Client: What chemical problem does this site on the Bacillus group-specific protein pose?

Consultant: It spreads greasy side chains across helices, strands and loops, with charged residues and exposed backbone among them. A binder must cover the nonpolar surface without stranding polar groups. All structures and binding effects here are computed, not measured, and may be mistaken.

Client: Here is the target: MKKKKKIDLNSTLCKIVEECEQVQKIGTFNFKKIDNDFFLTDIDYDLLKLLHLSKKDVINKNLKDICINRKTKNLLYSVCQTAWESNLANVFTICLHDILYCFILKTITSEKVGKMVRGYCVPVNQNGEFRITDSITTFSRNDFI

And the starting minibinder: MKEEMKKILQNIDNYTAEEIAEFMDSKGFNVGTPEERKKKAKTPEQQKQRALAMLLLIYKYYG

Modelled complex:
């Protein structure tokens, strides 16, 4: 019969981000890469509340200083670096406070700051359809300063 | 299609990142080659975290 044309996942992720920004609130953050480190330059208040963080304690700080848990730090650095290197979106799943979230990370370019990694935090299991299992990485407040 | 995704998501411990990617490919999504996917997630754990995120987002927005 015919071969279906496949939908590119990166373009799908970009469309999801655009749709989410227009019709529902999501938490966002920005990291600027300096040498081999990512520095948090911006973060939405709702995401600060979700993570129980204070802006003054995290803004302009190195990712490795904000996140003290080694496994969580390595995951966050890896996904930021992969998005940075490829200029393509990357994603990962976490559980926080028994709710599933997907983080979508992509590069953006600002005239004032240049290239950055922007992250989007999207709740994906708000109606409780799916069980939280050991296969899903869990973040806790103790992972952060 | 949405019911198939739901069943995978409800039984996520039974599936590897590769099996999830193959499922998405069979449903018309270009998920890249195995080599390309491994460049985006260095460990099997990270690969599964990434595969799960893709399936959850597709389920939420396309299912």

Each round mutates the incumbent, the best binder so far. What about Ile12→Val, Leu52→Val, Leu57→Tyr and Tyr59→Phe together?

Consultant: They are predicted to impair binding greatly, leaving no reliable pose. In the binder's fourth helix, Leu57 lay against target Cys102, Ile104 and Val122, where tyrosine may be too bulky, and Tyr59 hydrogen-bonded to target Glu129, which phenylalanine cannot do. Both valines shorten nonpolar side chains. No single mutation can be blamed.

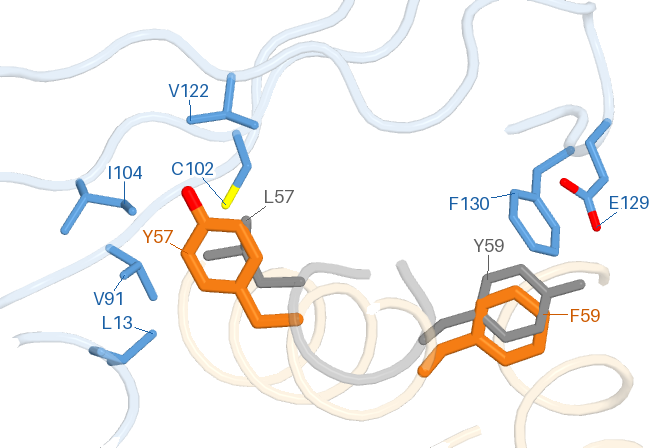
Leu57→Tyr and Tyr59→Phe near target Cys102, Ile104, Val122 and Glu129, with old side chains gray, new ones orange and target residues blue. Throughout, dashed lines are the polar contacts of just the one model drawn; the text follows the consensus of the predictions, so the two can differ.

Client: And Gln46→Tyr, in the fourth helix?

Consultant: Predicted binding is essentially unchanged. The ring keeps contact with target Leu75, adds Val79 and Phe92, and swaps a hydrogen bond to Ser78 for one to Asn90. The extra contact brings no clear benefit, so glutamine stays.

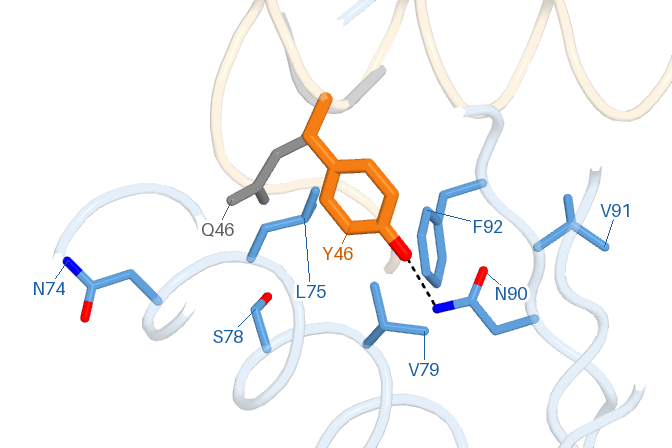
Gln46→Tyr with target Leu75, Ser78, Val79, Asn90 and Phe92.

Client: What does Asp25→Pro do in the second helix?

Consultant: It is predicted to be harmful. The salt bridge to target Lys6 disappears, as do binder Gln49's hydrogen bonds to target Thr93 and Thr137. Proline lacks both a charge and a backbone NH, so it may disturb the helix too.

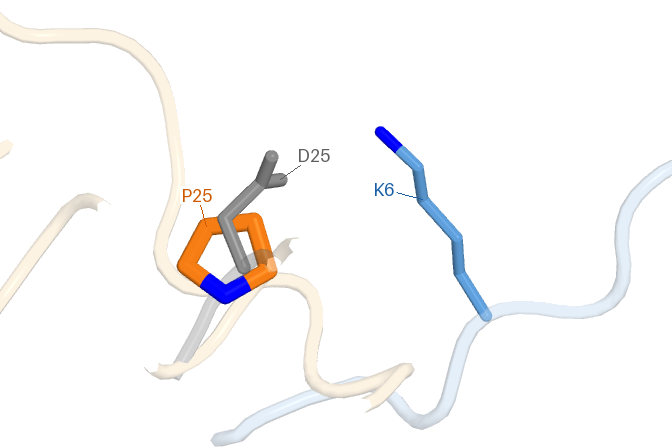
Asp25→Pro beside target Lys6.

Client: How about Asn30→Arg, in the loop after that helix?

Consultant: This is predicted to be harmless, but no advance. Asparagine paired its backbone with target Ile7 and Leu9. Arginine keeps the Ile7 bond and forms a salt bridge with target Asp8, perhaps offsetting the lost Leu9 bond. Asparagine stays.

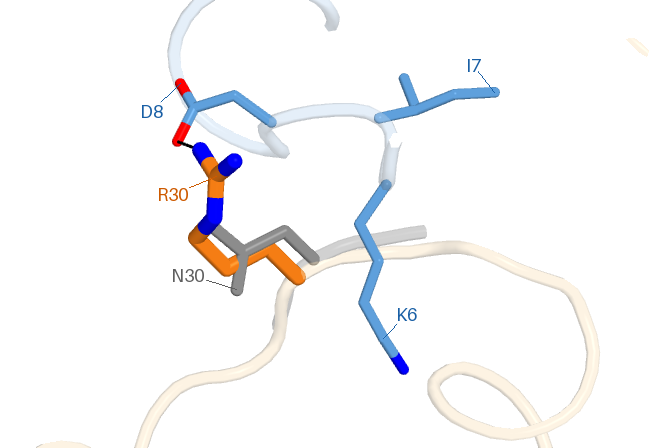
Asn30→Arg with target Lys6, Ile7 and Asp8.

Client: Take Glu45→Gln, Arg50→Ile, Leu57→Asn and Tyr59→Phe.

Consultant: That variant is expected to be a much weaker binder, and it cannot be placed with confidence. It removes the groups that bonded to target Lys71, Asn90 and Glu129, and puts a polar amide where leucine met nonpolar strand residues. Any of these could contribute.

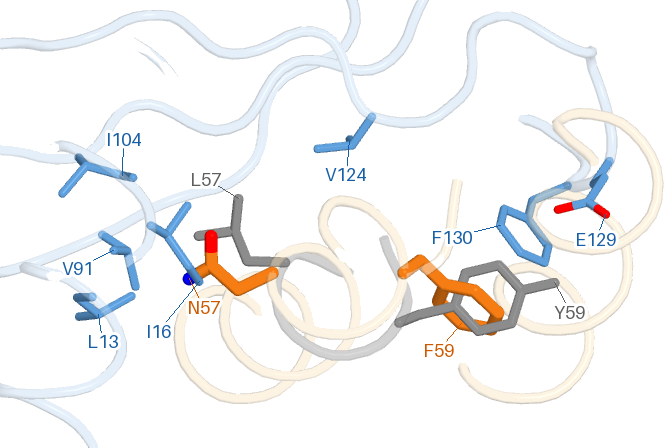
Leu57→Asn and Tyr59→Phe, overlaid on the earlier pose, near target Ile104, Glu129 and Phe130.

Client: What of Asp25→Glu, Val31→Leu, Lys42→Arg and Ile58→Glu?

Consultant: Predicted binding is sharply reduced, with no dependable pose. Binder Val31 and Ile58 only grazed target Leu9, and Lys42 only grazed target Ser78. A charge at 58 might suit that greasy neighborhood poorly, and Glu25 might misplace the salt bridge, but these are guesses.

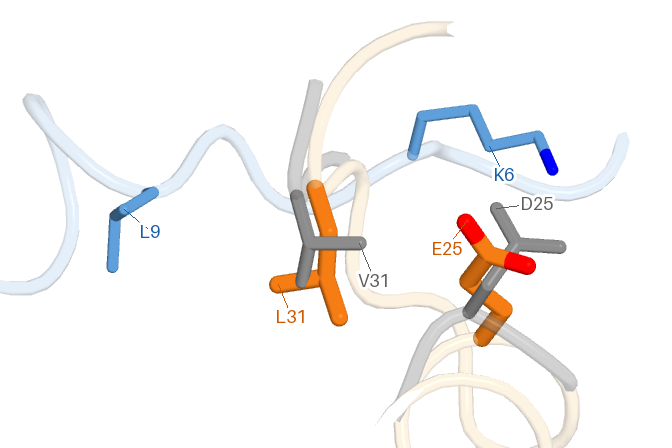
Asp25→Glu and Val31→Leu near target Lys6 and Leu9.

Client: Suppose we combine Lys6→Ile, Leu9→Phe and Gln10→Glu in the first helix with Glu45→Asp in the fourth.

Consultant: The set is predicted to improve binding and becomes the incumbent. Binder Ile6 trades a salt bridge with target Glu129 for contact with Phe130, while binder Lys2 takes over the bridge. The new Phe9 touches target Phe130 and Ile132, Glu10 stays against Phe130, and Asp45 loses the bridge to target Lys71. Better nonpolar cover of Phe130 is a plausible reason, though the credit belongs to the set.

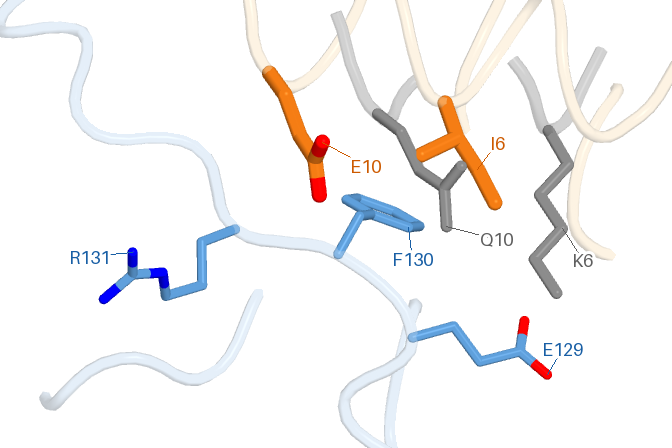
Gln10→Glu and Lys6→Ile with target Glu129, Phe130 and Arg131.

Client: And Asn30→Leu on that background?

Consultant: It is predicted to be very harmful. The backbone bonds to target Ile7 and Leu9 vanish, and leucine appears instead by target Phe130 and Arg131, a different part of the site. That suggests a changed pose. Arginine, which kept the Ile7 pairing, was tolerated.

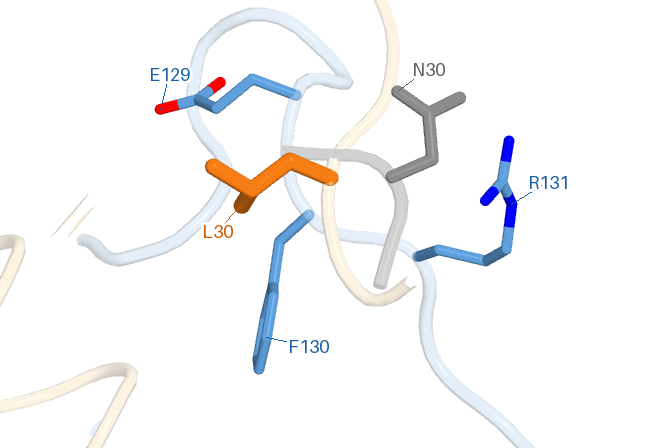
Asn30→Leu, with the old binder overlaid on the new pose, near target Glu129, Phe130 and Arg131.

Client: What happens with Arg50→Phe, in the fourth helix?

Consultant: Predicted binding is improved, and phenylalanine is carried forward. Arginine hydrogen-bonded to target Asn90, whereas the ring rests against both Asn90 and Val91. Binder Phe9 also gains contact with target Ile136. Covering this stretch of strand seems worth more than the hydrogen bond.

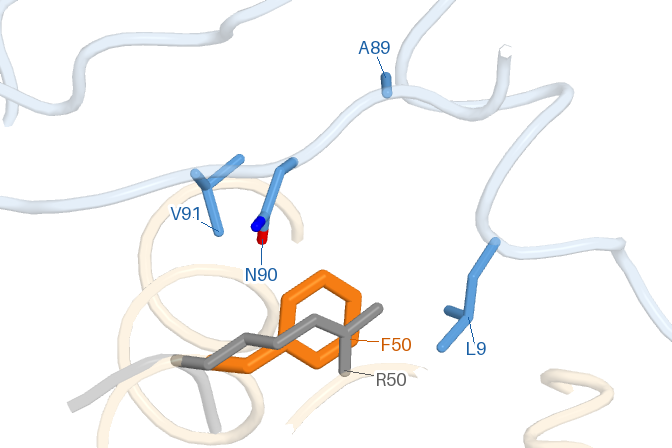
Arg50→Phe with target Ala89, Asn90 and Val91.

Client: How does Tyr61→Phe fare, near that helix's end?

Consultant: Losing the hydroxyl is predicted to impair binding severely. The ring still meets target Ile16 and Val122 and adds Cys20, although binder Phe29, Leu57 and Tyr62 lose contacts with target Leu9, Ile16 and Ile7, respectively. The hydroxyl had no evident bonding partner, so the contacts don't explain so large an effect.

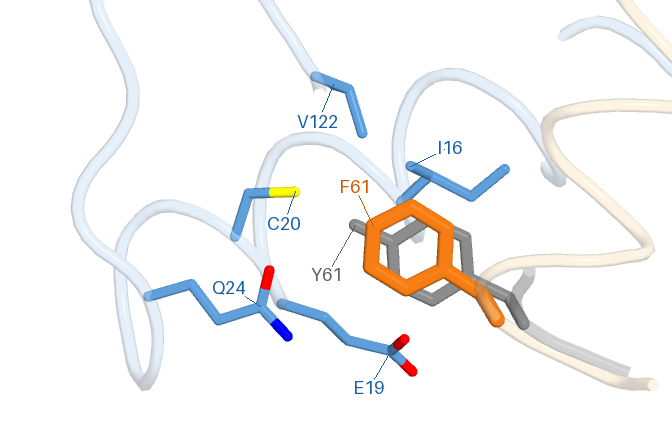
Tyr61→Phe with target Ile16, Glu19, Cys20 and Val122.

Client: And Ile58→Met, in the same helix?

Consultant: The result is expected to be a weaker binder. Isoleucine brushed target Leu9, while methionine finds no lasting partner. So faint a contact hardly explains the loss; isoleucine may help support the binder's own fold.

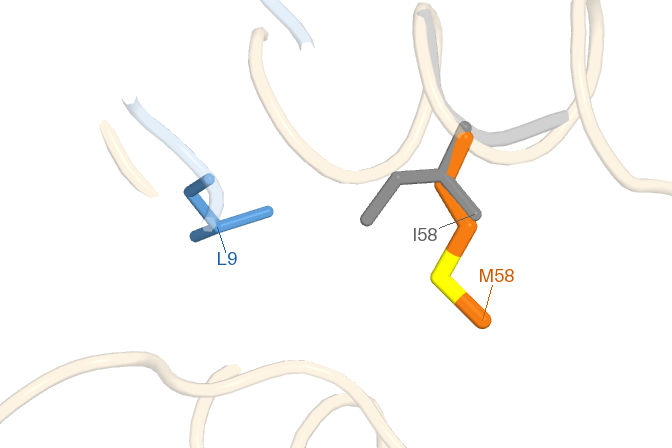
Ile58→Met near target Leu9.

Client: Consider Phe29→Tyr, Ala53→Arg, Met54→Phe and Tyr59→Trp.

Consultant: Predicted binding is greatly reduced, and no convincing pose emerges. Each mutation enlarges an interface side chain. Binder Ala53 sat against target Val91, and Met54 against target Leu9, Thr12 and Leu13. Crowding is plausible, particularly from a long, charged arginine, but no culprit is isolated.

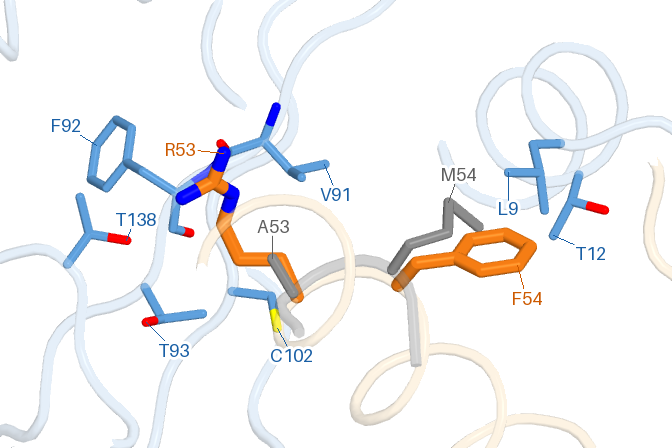
Ala53→Arg and Met54→Phe, overlaid on the earlier pose, near target Leu9, Thr12, Val91 and Thr93.

Client: What about Lys60→Val, in the fourth helix?

Consultant: This is predicted to be highly harmful. Both side chains touch target Val122 and Val124, but only lysine hydrogen-bonds to the backbone of Pro123. Its carbon chain covers nonpolar surface while its amine reaches a carbonyl, and that double role probably matters. Valine is also less comfortable in a helix.

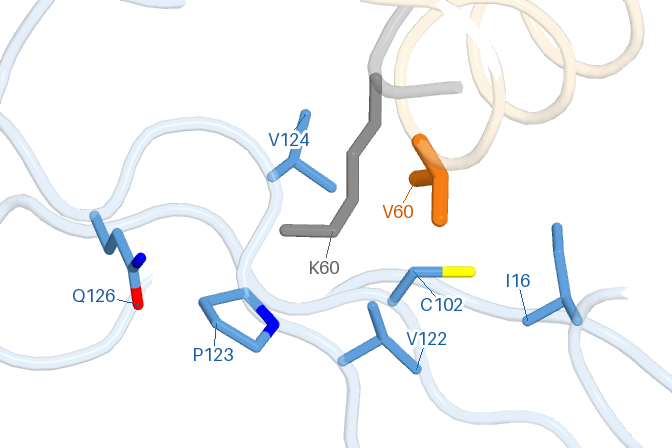
Lys60→Val with target Val122, Pro123 and Val124.

Client: And Phe9→Met, Asp25→Gly, Phe50→Leu and Tyr61→Phe?

Consultant: Together they are predicted to impair binding heavily. Binder Met9 loses target Ile136, Gly25 gives up the salt bridge to target Lys6, and Leu50 scarcely reaches target Asn90 and Val91. Tyr61→Phe alone was already very costly in the predictions, so the others' share is unclear.

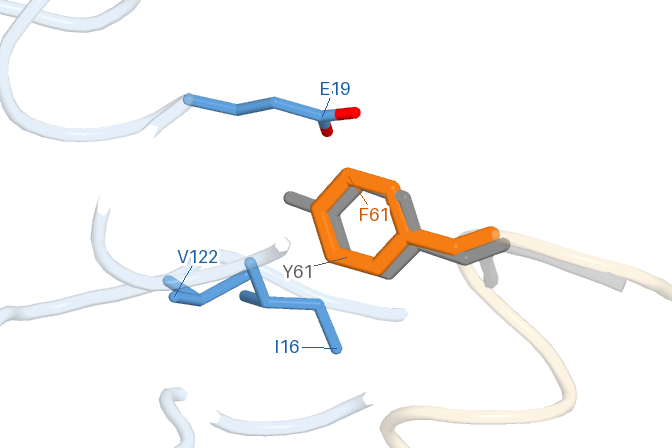
Tyr61→Phe with target Ile16, Glu19 and Val122.

Client: How about Glu10→Ala, Asp25→Phe, Phe29→Trp and Tyr62→Thr?

Consultant: A far weaker binder is expected. Ala10 abandons target Phe130 and the hydrogen bond to Arg131's backbone, and Thr62 loses target Ile7. Phe25 touches target Lys6 but cannot pair with its charge, while Trp29 exchanges target Leu9 for Thr12. The losses may add up, but cannot be separated.

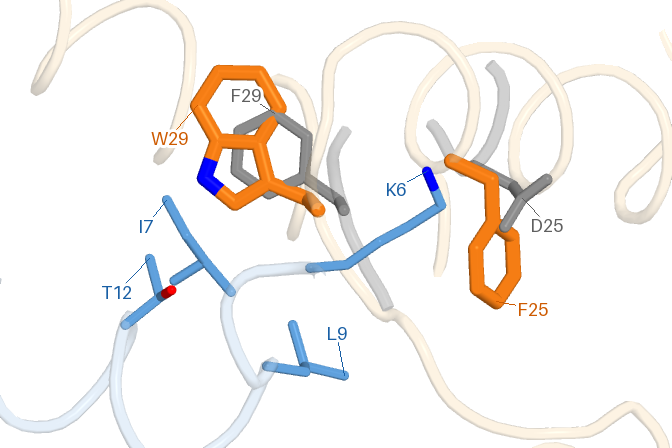
Phe29→Trp and Asp25→Phe with target Lys6, Ile7, Leu9 and Thr12.

Client: What does Leu52→Met do in the fourth helix?

Consultant: It is predicted to be neutral. Methionine meets target Ile136 as leucine did, suggesting that either nonpolar side chain of this size serves. Leucine stays.

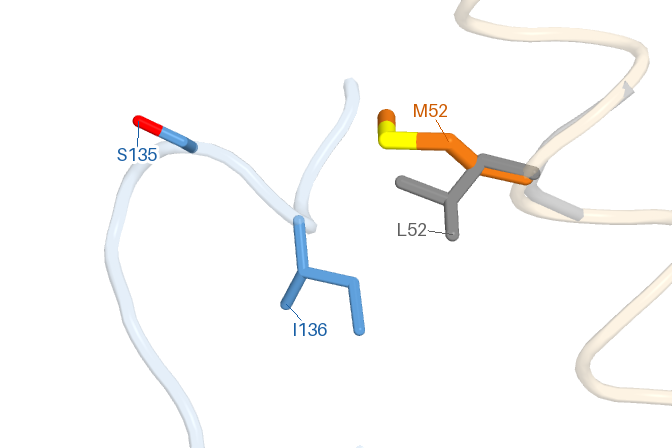
Leu52→Met with target Ser135 and Ile136.

Client: Take Asn30→Phe, Gln49→Lys, Met54→Phe and Tyr62→Phe.

Consultant: Predicted binding is drastically reduced, with no trustworthy pose. The originals paired with target Ile7's backbone and touched target Thr138, Leu9 and Ile7. A greasy residue at binder position 30 echoes the leucine result, but the other mutations could matter as much.

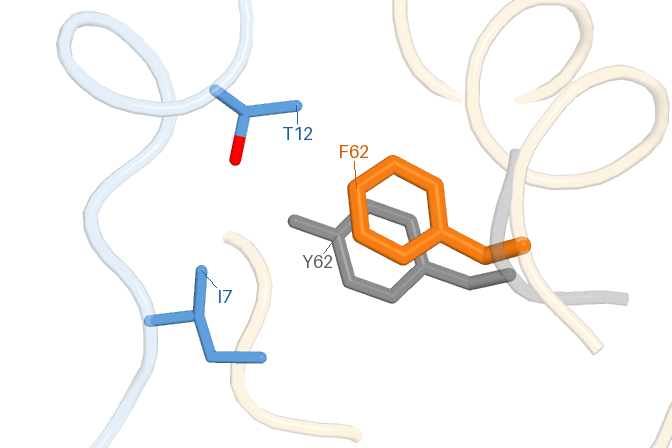
Tyr62→Phe, overlaid on the earlier pose, near target Ile7 and Thr12.

Client: And Phe9→Leu, Asn30→Asp, Phe50→Arg and Ala53→Thr?

Consultant: This combination is predicted to be harmful. Binder Leu9 keeps the ring's partners, and Thr53 extends from target Val91 to Phe92, Thr93 and Cys102. However, Asp30 puts a negative charge near target Asp8, and Arg50 undoes the favorable phenylalanine swap, returning to a hydrogen bond with target Asn90. Those are the likelier liabilities.

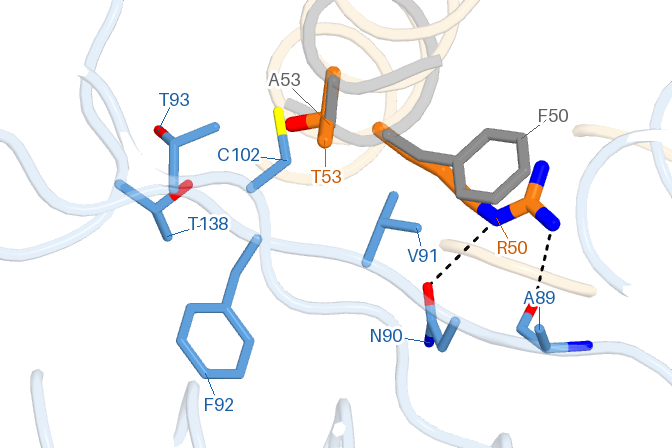
Ala53→Thr and Phe50→Arg with target Asn90, Val91, Phe92, Thr93 and Cys102.

Client: What about Ala53→Thr alone?

Consultant: It is predicted to be helpful and is kept. Alanine touched only target Val91; threonine adds Phe92 and Cys102 and hydrogen-bonds to Thr93. A small side chain with both methyl and hydroxyl seems to suit this mixed strand surface. The previous round's loss therefore probably came from its companions.

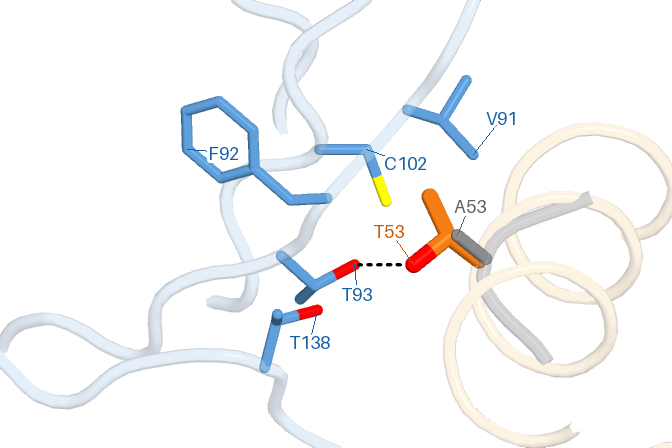
Ala53→Thr with target Val91, Phe92, Thr93 and Cys102.

Client: Which design comes out best?

Consultant: That one, carrying Lys6→Ile, Leu9→Phe, Gln10→Glu, Glu45→Asp, Arg50→Phe and Ala53→Thr. It is expected to be a much stronger binder than the start, and its interface is modelled with confidence.

Its sequence is: MKEEMIKIFENIDNYTAEEIAEFMDSKGFNVGTPEERKKKAKTPDQQKQFALTMLLLIYKYYG

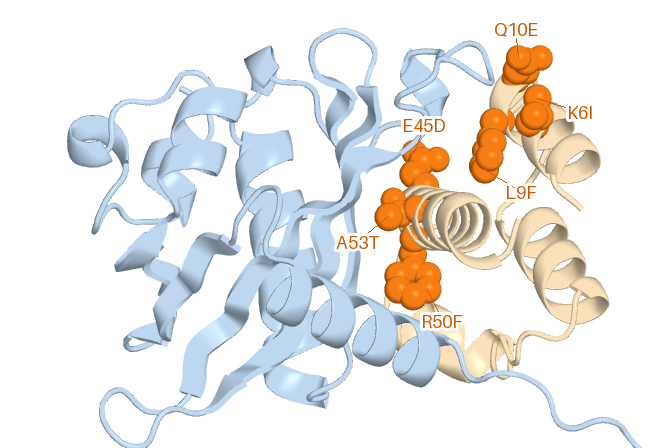
The final complex, with the target pale blue, the binder pale orange and side chains that differ from the start as orange spheres.

Client: So what does this target want from a binder?

Consultant: The predictions favor a largely nonpolar fourth helix against the target's strands, with phenylalanine at binder position 50 over target Asn90 and Val91, and threonine at 53 by target Thr93. Binder Leu56 and Leu57 cover the surface around target Cys102, and Met54 meets target Leu9 and Leu13, though none was tested alone. Binder Ile6, Phe9 and Glu10, favored as part of a set, surround target Phe130.

They also favor keeping well-placed polar groups: binder Lys60 reaching target Pro123's backbone, Asp25 facing target Lys6, and the loop at position 30 paired with target Ile7. Binder Tyr61 and Ile58 are worth keeping, for less clear reasons, while positions 46 and 52 allow some freedom.

The predictions argue against proline at 25, leucine at 30, methionine at 58, valine at 60 and phenylalanine at 61, and, less directly, against an acid near target Asp8 or enlarging several interface side chains at once.